User: The target is a bAvd-like domain-containing protein from Prevotellaceae: MAAKIASKTRVYRDMKKFLNEVIYIIKDFPKDQRYVVGDRIERTAIDSLHIIARVYMGKDLKTRIADMVELQSNFELLNTLIEIAGEHQWIKGRGKLANLLLLMDSVGRQSTAWKGSLVEALKRSEGERSQC

The starting binder is a nanobody: QVQLQESGGGLVQAGGSLRLSCAASGSISSFRLVGWYRQAPGKQRELVAHSYGSFFQNYADSVKGRFTISRDNAKNTVYLQMNSLKPEDTAVYYCNARKSFMTPEDEEYWGQGTQVTVSS

Computed backbone of the complex, before any changes:
Amino acid sequence: MAAKIASKTRVYRDMKKFLNEVIYIIKDFPKDQRYVVGDRIERTAIDSLHIIARVYMGKDLKTRIADMVELQSNFELLNTLIEIAGEHQWIKGRGKLANLLLLMDSVGRQSTAWKGSLVEALKRSEGERSQC
Amino acid sequence: QVQLQESGGGLVQAGGSLRLSCAASGSISSFRLVGWYRQAPGKQRELVAHSYGSFFQNYADSVKGRFTISRDNAKNTVYLQMNSLKPEDTAVYYCNARKSFMTPEDEEYWGQGTQVTVSS
């Protein structure tokens, strides 16, 4: 049986693409904002990639669901910071912003479905224990 | 819970214009993405245009320069102005609205669609 490798999942690959776009985009931020807002965007994106890997490799359903809630919180922060950057026109080029938003959408849709499947699995495991 | 209803479709000659409207039954001011998708017979649904908040609009390459998305939060309505229409624009056009990227269940809503037919 092949080893479980998070980096081969579509959600991890899309989150990695998102991080790469962030790194590229923050170079265009005003110098002062690069080290404040840009740094926070980048760190939060890195944390999100780590959470995705942790959920993929994890075994405990309750812990994995809690990690997905943390991922959701990170996505809300990323969305807010990117909106701020876009409203201030720090993101140069409409194609860059468009691609960034499409990648957020892709990761968000996949992560929502994944969290849902973990919740359903937990419900089944708790129902089976009640029978026994 | 929001219901979306498209209108403004129809038959038009190539080179013509149409304006699609998408009326929402509830507030759409909190939706991060609103947009238009289309599906031609035998094809998968594809993005046409979307508006992220009030500050950014994005378009499929095939419609850039010809189509314009706009949003009227006071009327809870999203518009798609379609100019210089081509026969390949023939499709059912669907309105879409999304509250967030990640929730326990995606907050995503679709209209029933409106047919646009462009005759050569």

Where do they meet?

Expert: On a helical face of the target. With each chain numbered sequentially, the binder's CDR2 covers a hydrophobic patch around target L97 and L101, CDR3 lies across target M104 and G108, and R32 of CDR1 pairs with target E76 and E83. All structures and binding changes here are predictions, not measurements.

User: What does the binder replacement M102->L do?

Expert: It is predicted to impair binding. Methionine touches target L71, Q72, G108 and S111, with a backbone hydrogen bond to Q72. The shorter, branched leucine keeps only G108 and adds F75.

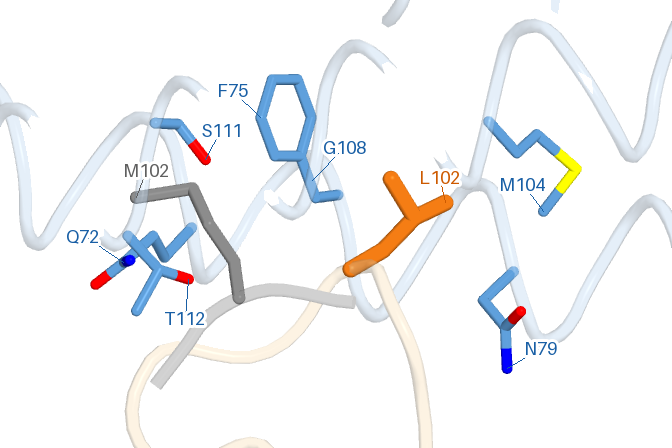
M102->L near target Q72, F75 and G108, with the old side chain gray, the new one orange and target residues blue. Throughout, dashed lines are the polar contacts of just the one model drawn; the text goes by what most predictions agree on, which may be fewer bonds.

User: And F56->M/D106->S?

Expert: The predicted effect is strongly positive, making this mutant the best design so far. Binder M56 keeps target L97 and L101 and trades R94 and A98 for I82 and L100, while S106 lets go of target T112. Flexible methionine may fit the hydrophobic patch better than a rigid ring, though either replacement could be responsible.

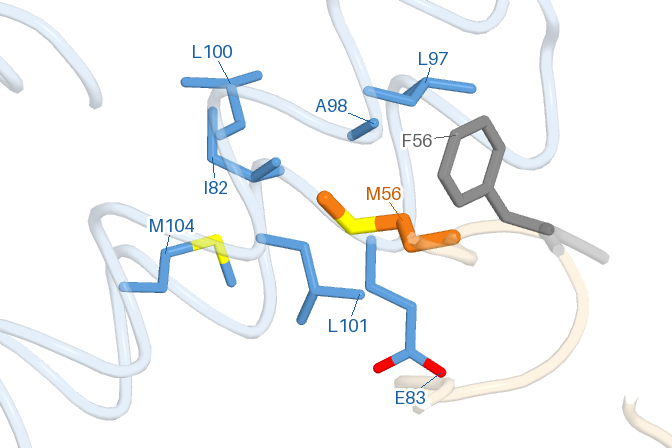
F56->M among target I82, L97, L100 and L101.

User: What about S100->D?

Expert: Predicted binding is essentially unchanged, so serine stays. Binder S100 only grazes target E76. Aspartate puts a like charge nearby, but new contacts from its CDR3 neighbors to target F75 and S111 may compensate.

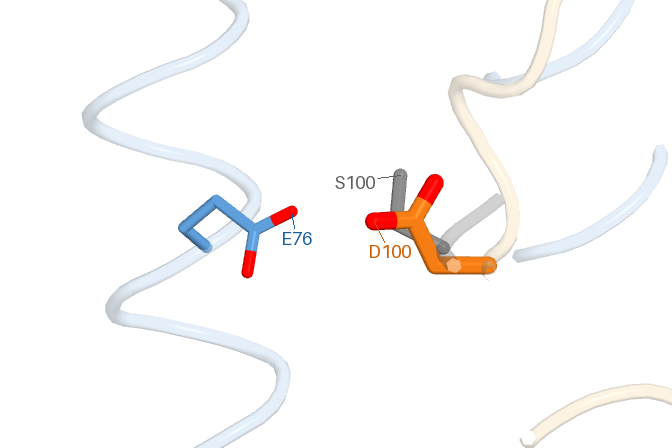
S100->D beside target E76.

User: And the opposite charge, S100->K?

Expert: It is computed to be highly unfavorable. Lysine might seem a natural partner for target E76, but this mutant cannot be placed reliably on the target, so contacts offer no explanation.

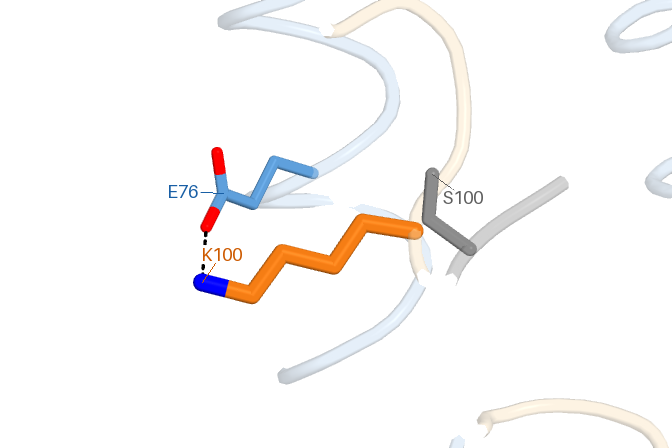
S100->K with target E76.

User: How does M56->F/Q57->E/M102->F fare?

Expert: It is predicted to impair binding severely. Binder F56 gives up target I82 and L100, E57 makes a backbone hydrogen bond to target R94, and position 102 loses its own to target T112. Poorer filling of the hydrophobic patch is plausible, but the three effects cannot be separated.

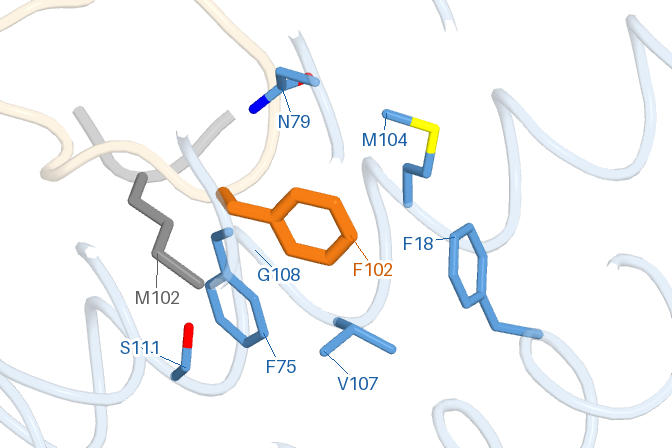
M102->F near target F75, M104 and G108.

User: What does M102->L do in the current background?

Expert: Here it is predicted to improve binding, and it is carried forward. Leucine keeps methionine's contacts with target Q72, F75, G108 and T112 and adds E76, while binder P104 settles against T112. The same replacement was unfavorable before F56->M/D106->S, which may have changed how CDR3 sits.

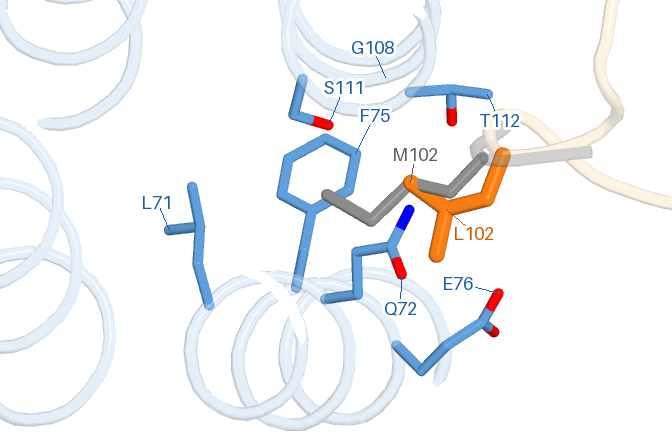
M102->L among target Q72, F75, E76 and T112.

User: And N58->F?

Expert: The predicted effect is negative. In CDR2, asparagine rests on target A98 and L101, whereas phenylalanine leaves A98 for the target's L102. The ring may be too bulky to sit in the same place.

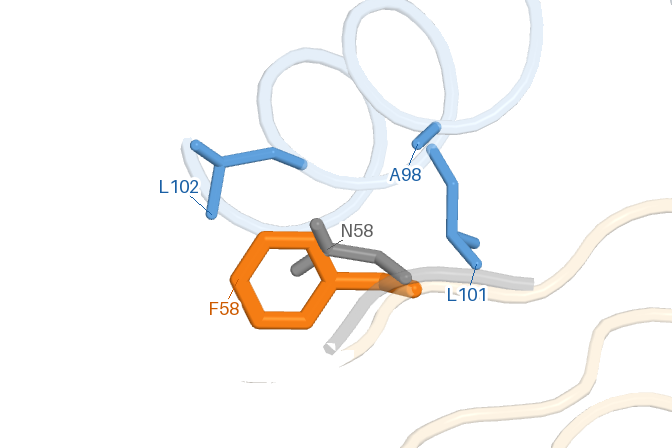
N58->F beside target A98, L101 and L102.

User: What happens with binder L102->T?

Expert: It is computed to be about neutral, and leucine stays. Threonine loses target F75 and E76 but retains the backbone hydrogen bond to T112. A new backbone bond between binder F101 and target R109 may offset the lost packing.

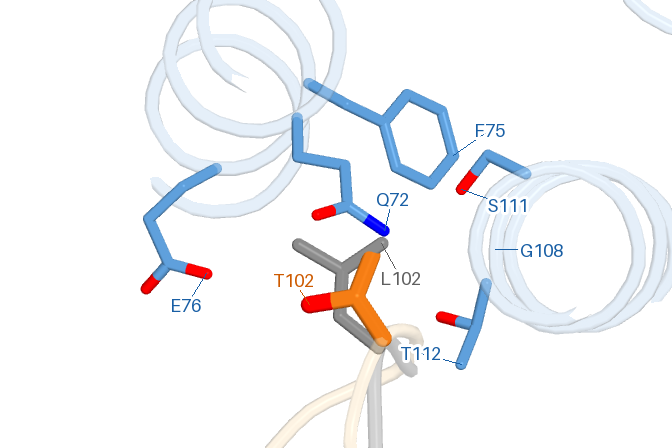
L102->T near target Q72, F75 and G108.

User: And R32->D in CDR1?

Expert: The predicted effect is strongly negative. Arginine forms a salt bridge with target E83, and aspartate would set one acid against another. Repulsion is only an inference, since no dependable bound arrangement emerges.

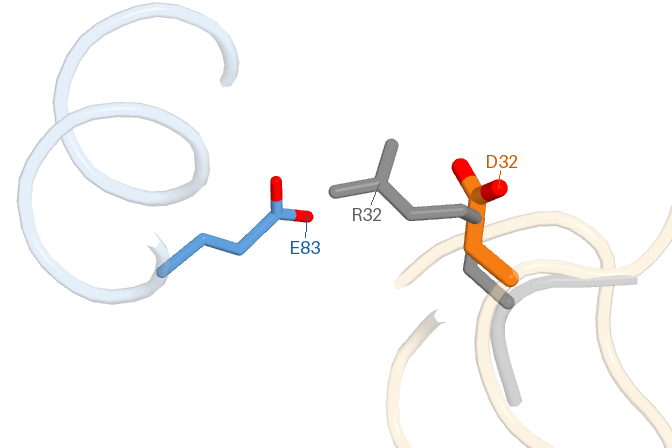
R32->D with target E83.

User: How about Y52->W/F55->Y/N58->M?

Expert: This mutant is computed to be very unfavorable. Binder W52 spreads onto target N79, I82 and L101, Y55 leaves target G86, and M58 adds target L102. Meanwhile, binder H50 and F101 lose target L101, and binder M56 loses target L100, suggesting that the larger side chains displace their neighbors.

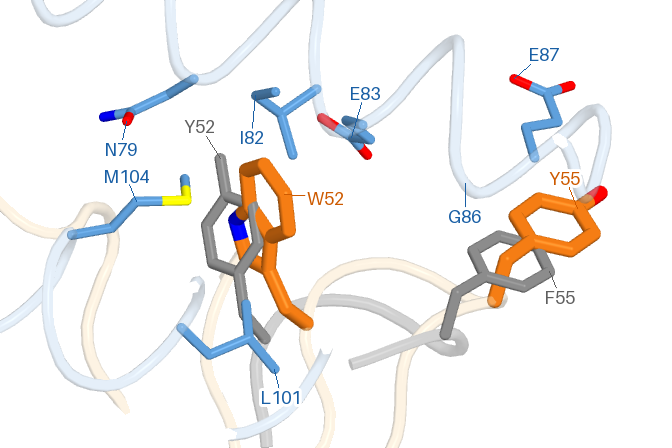
Y52->W/F55->Y near target N79, E83, G86 and E87.

User: What does R32->K/L33->I/F55->I do?

Expert: It is computed to be favorable and becomes the best design so far. Lysine preserves the salt bridge to target E83, and binder I33 makes no lasting contact. Binder I55 keeps target G86 but leaves E87, while Y52 gains packing against target N79. A smaller hydrophobe may suit this acidic edge, though no single replacement can be credited.

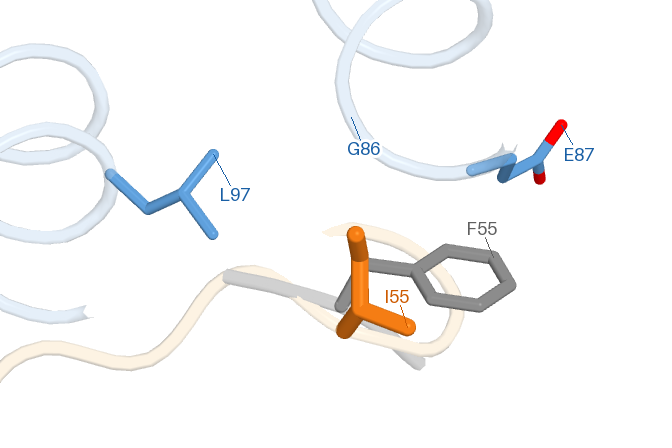
F55->I beside target G86, E87 and L97.

User: And N58->D?

Expert: It is predicted to impair binding greatly. Asparagine's packing against target A98 and L101 gives way to glancing contact, binder H50 loses target L101 and D105, and framework Y37 loses its hydrogen bond to target R109. Since size hardly changes, the likely cost is a charge against a nonpolar surface.

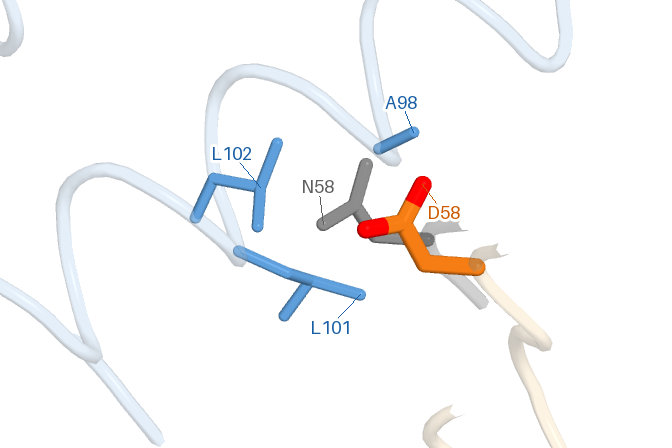
N58->D near target A98, L101 and L102.

User: What about S51->F/R98->K/F101->V?

Expert: The predicted effect is large and negative. Beforehand, binder S51 just brushes target L101, R98 pairs with target D105, and F101 lies against target N79, L101, M104 and D105. The mutant has no trustworthy placement, so lost aromatic packing, altered salt-bridge geometry and crowding all remain possible causes.

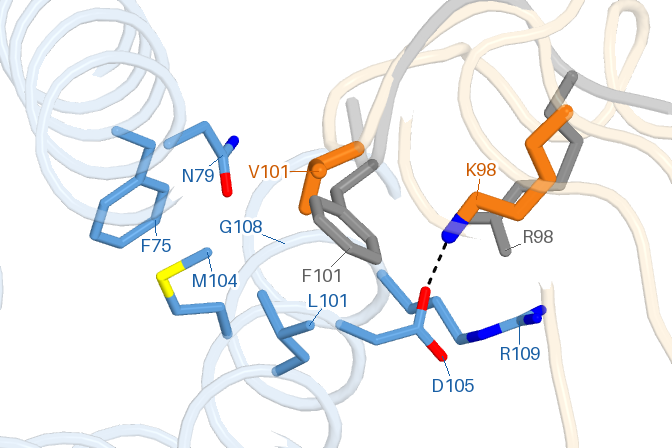
R98->K/F101->V with target M104, D105 and R109.

User: And Y52->F/S54->A?

Expert: Predicted binding hardly moves, and the pair is not kept. Binder F52 loses tyrosine's hydrogen bond to the target N79 backbone but still covers N79, E83 and M104. Binder position 54 has little contact either way. The ring seems to matter more than its hydroxyl.

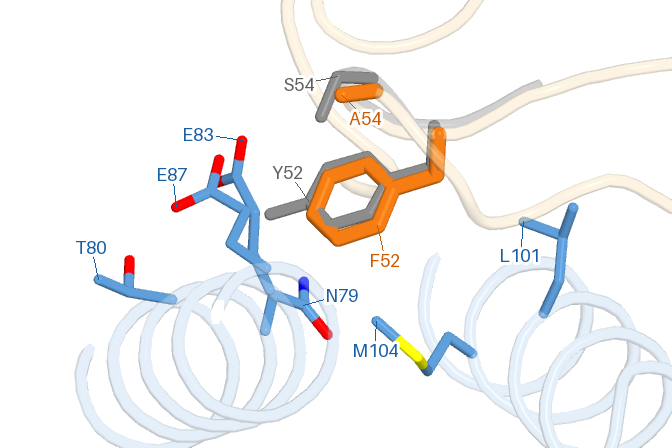
Y52->F/S54->A near target N79, E83, E87 and M104.

User: How does G53->R/M56->F/L102->F compare?

Expert: It is computed to be strongly unfavorable. Binder R53 gains a salt bridge to target E83, but K32 loses its own. Binder F56 holds only L101 of the target's hydrophobic patch, and F102 shifts its backbone hydrogen bond from target T112 to Q72. The new charge pair may merely replace the old one while packing suffers.

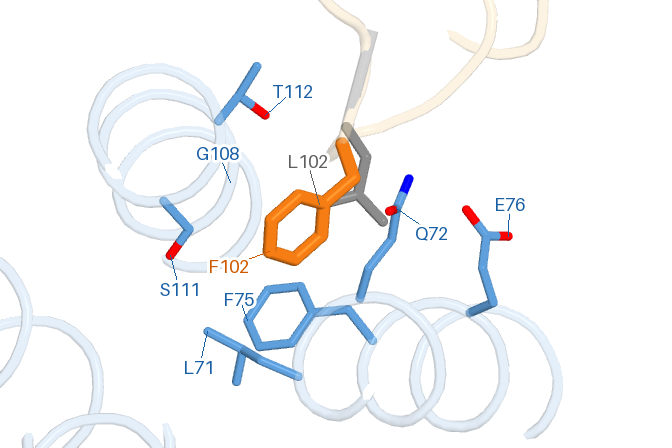
L102->F among target L71, Q72, F75 and T112.

User: What about Y52->S/P104->T?

Expert: This mutant is predicted to impair binding. Serine loses the ring's contacts with target N79, E83 and M104, and binder M56 slips off target I82 and L100. Threonine touches target T112 as proline does, so the missing ring is the likelier cause, though it is not tested alone.

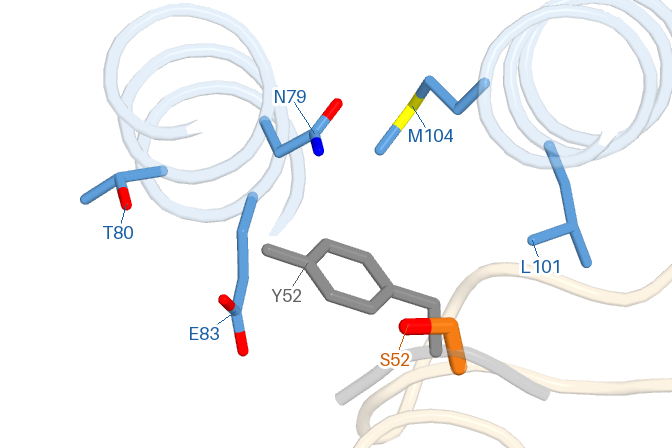
Y52->S near target N79, E83 and M104.

User: And binder L102->F by itself?

Expert: The predicted effect is negative. Phenylalanine touches the same target residues as leucine, and only the contact between binder Y52 and target M104 disappears. The contacts do little to explain this result.

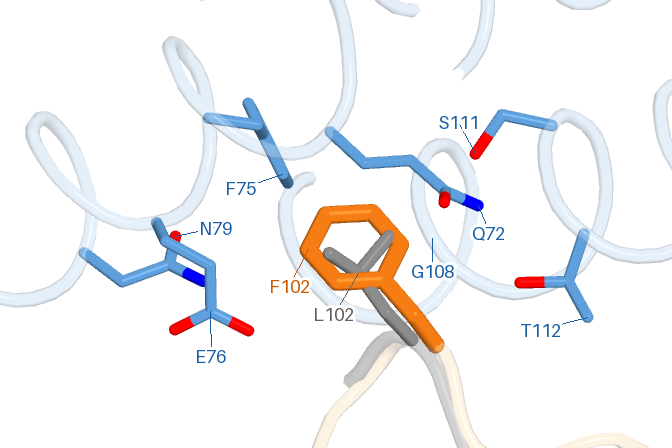
L102->F beside target Q72, F75, E76 and G108.

User: Which design comes out best overall?

Expert: The one carrying R32->K/L33->I/F55->I/F56->M/M102->L/D106->S, which is predicted to bind far better than the start: QVQLQESGGGLVQAGGSLRLSCAASGSISSFKIVGWYRQAPGKQRELVAHSYGSIMQNYADSVKGRFTISRDNAKNTVYLQMNSLKPEDTAVYYCNARKSFLTPESEEYWGQGTQVTVSS

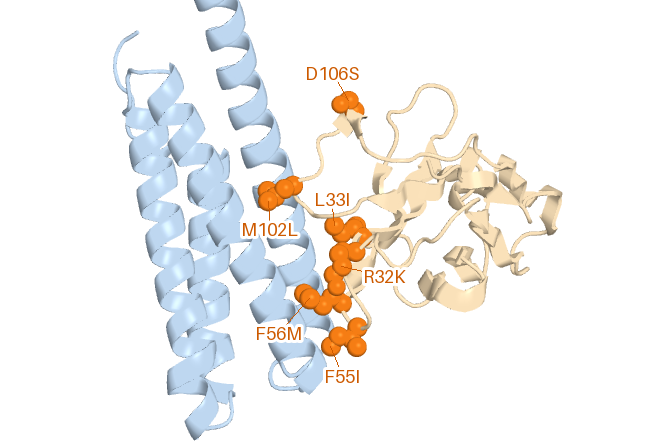
The final complex, with the target pale blue, the binder pale orange and side chains that differ from the start as orange spheres.

User: What does this target want from a binder?

Expert: The predictions favor closely fitted hydrophobic packing flanked by salt bridges. In the binder's CDR2, that means flexible methionine at 56 against target I82, L97, L100 and L101, an aromatic ring the size of tyrosine or phenylalanine at 52, and small, neutral asparagine at 58. In CDR3, F101 covers target M104, while position 102 suits leucine or threonine once M56 and S106 are present. Around these, a positive side chain at binder 32 meets target E83, and binder R98 and E108 pair with target D105 and R109.

The predictions disfavor aspartate at binder 32 or 58, lysine at 100, and phenylalanine at 58 or 102. Mutants that restore F56, shrink F101, or put tryptophan or serine at 52 also fare poorly, although that evidence comes only from combined replacements.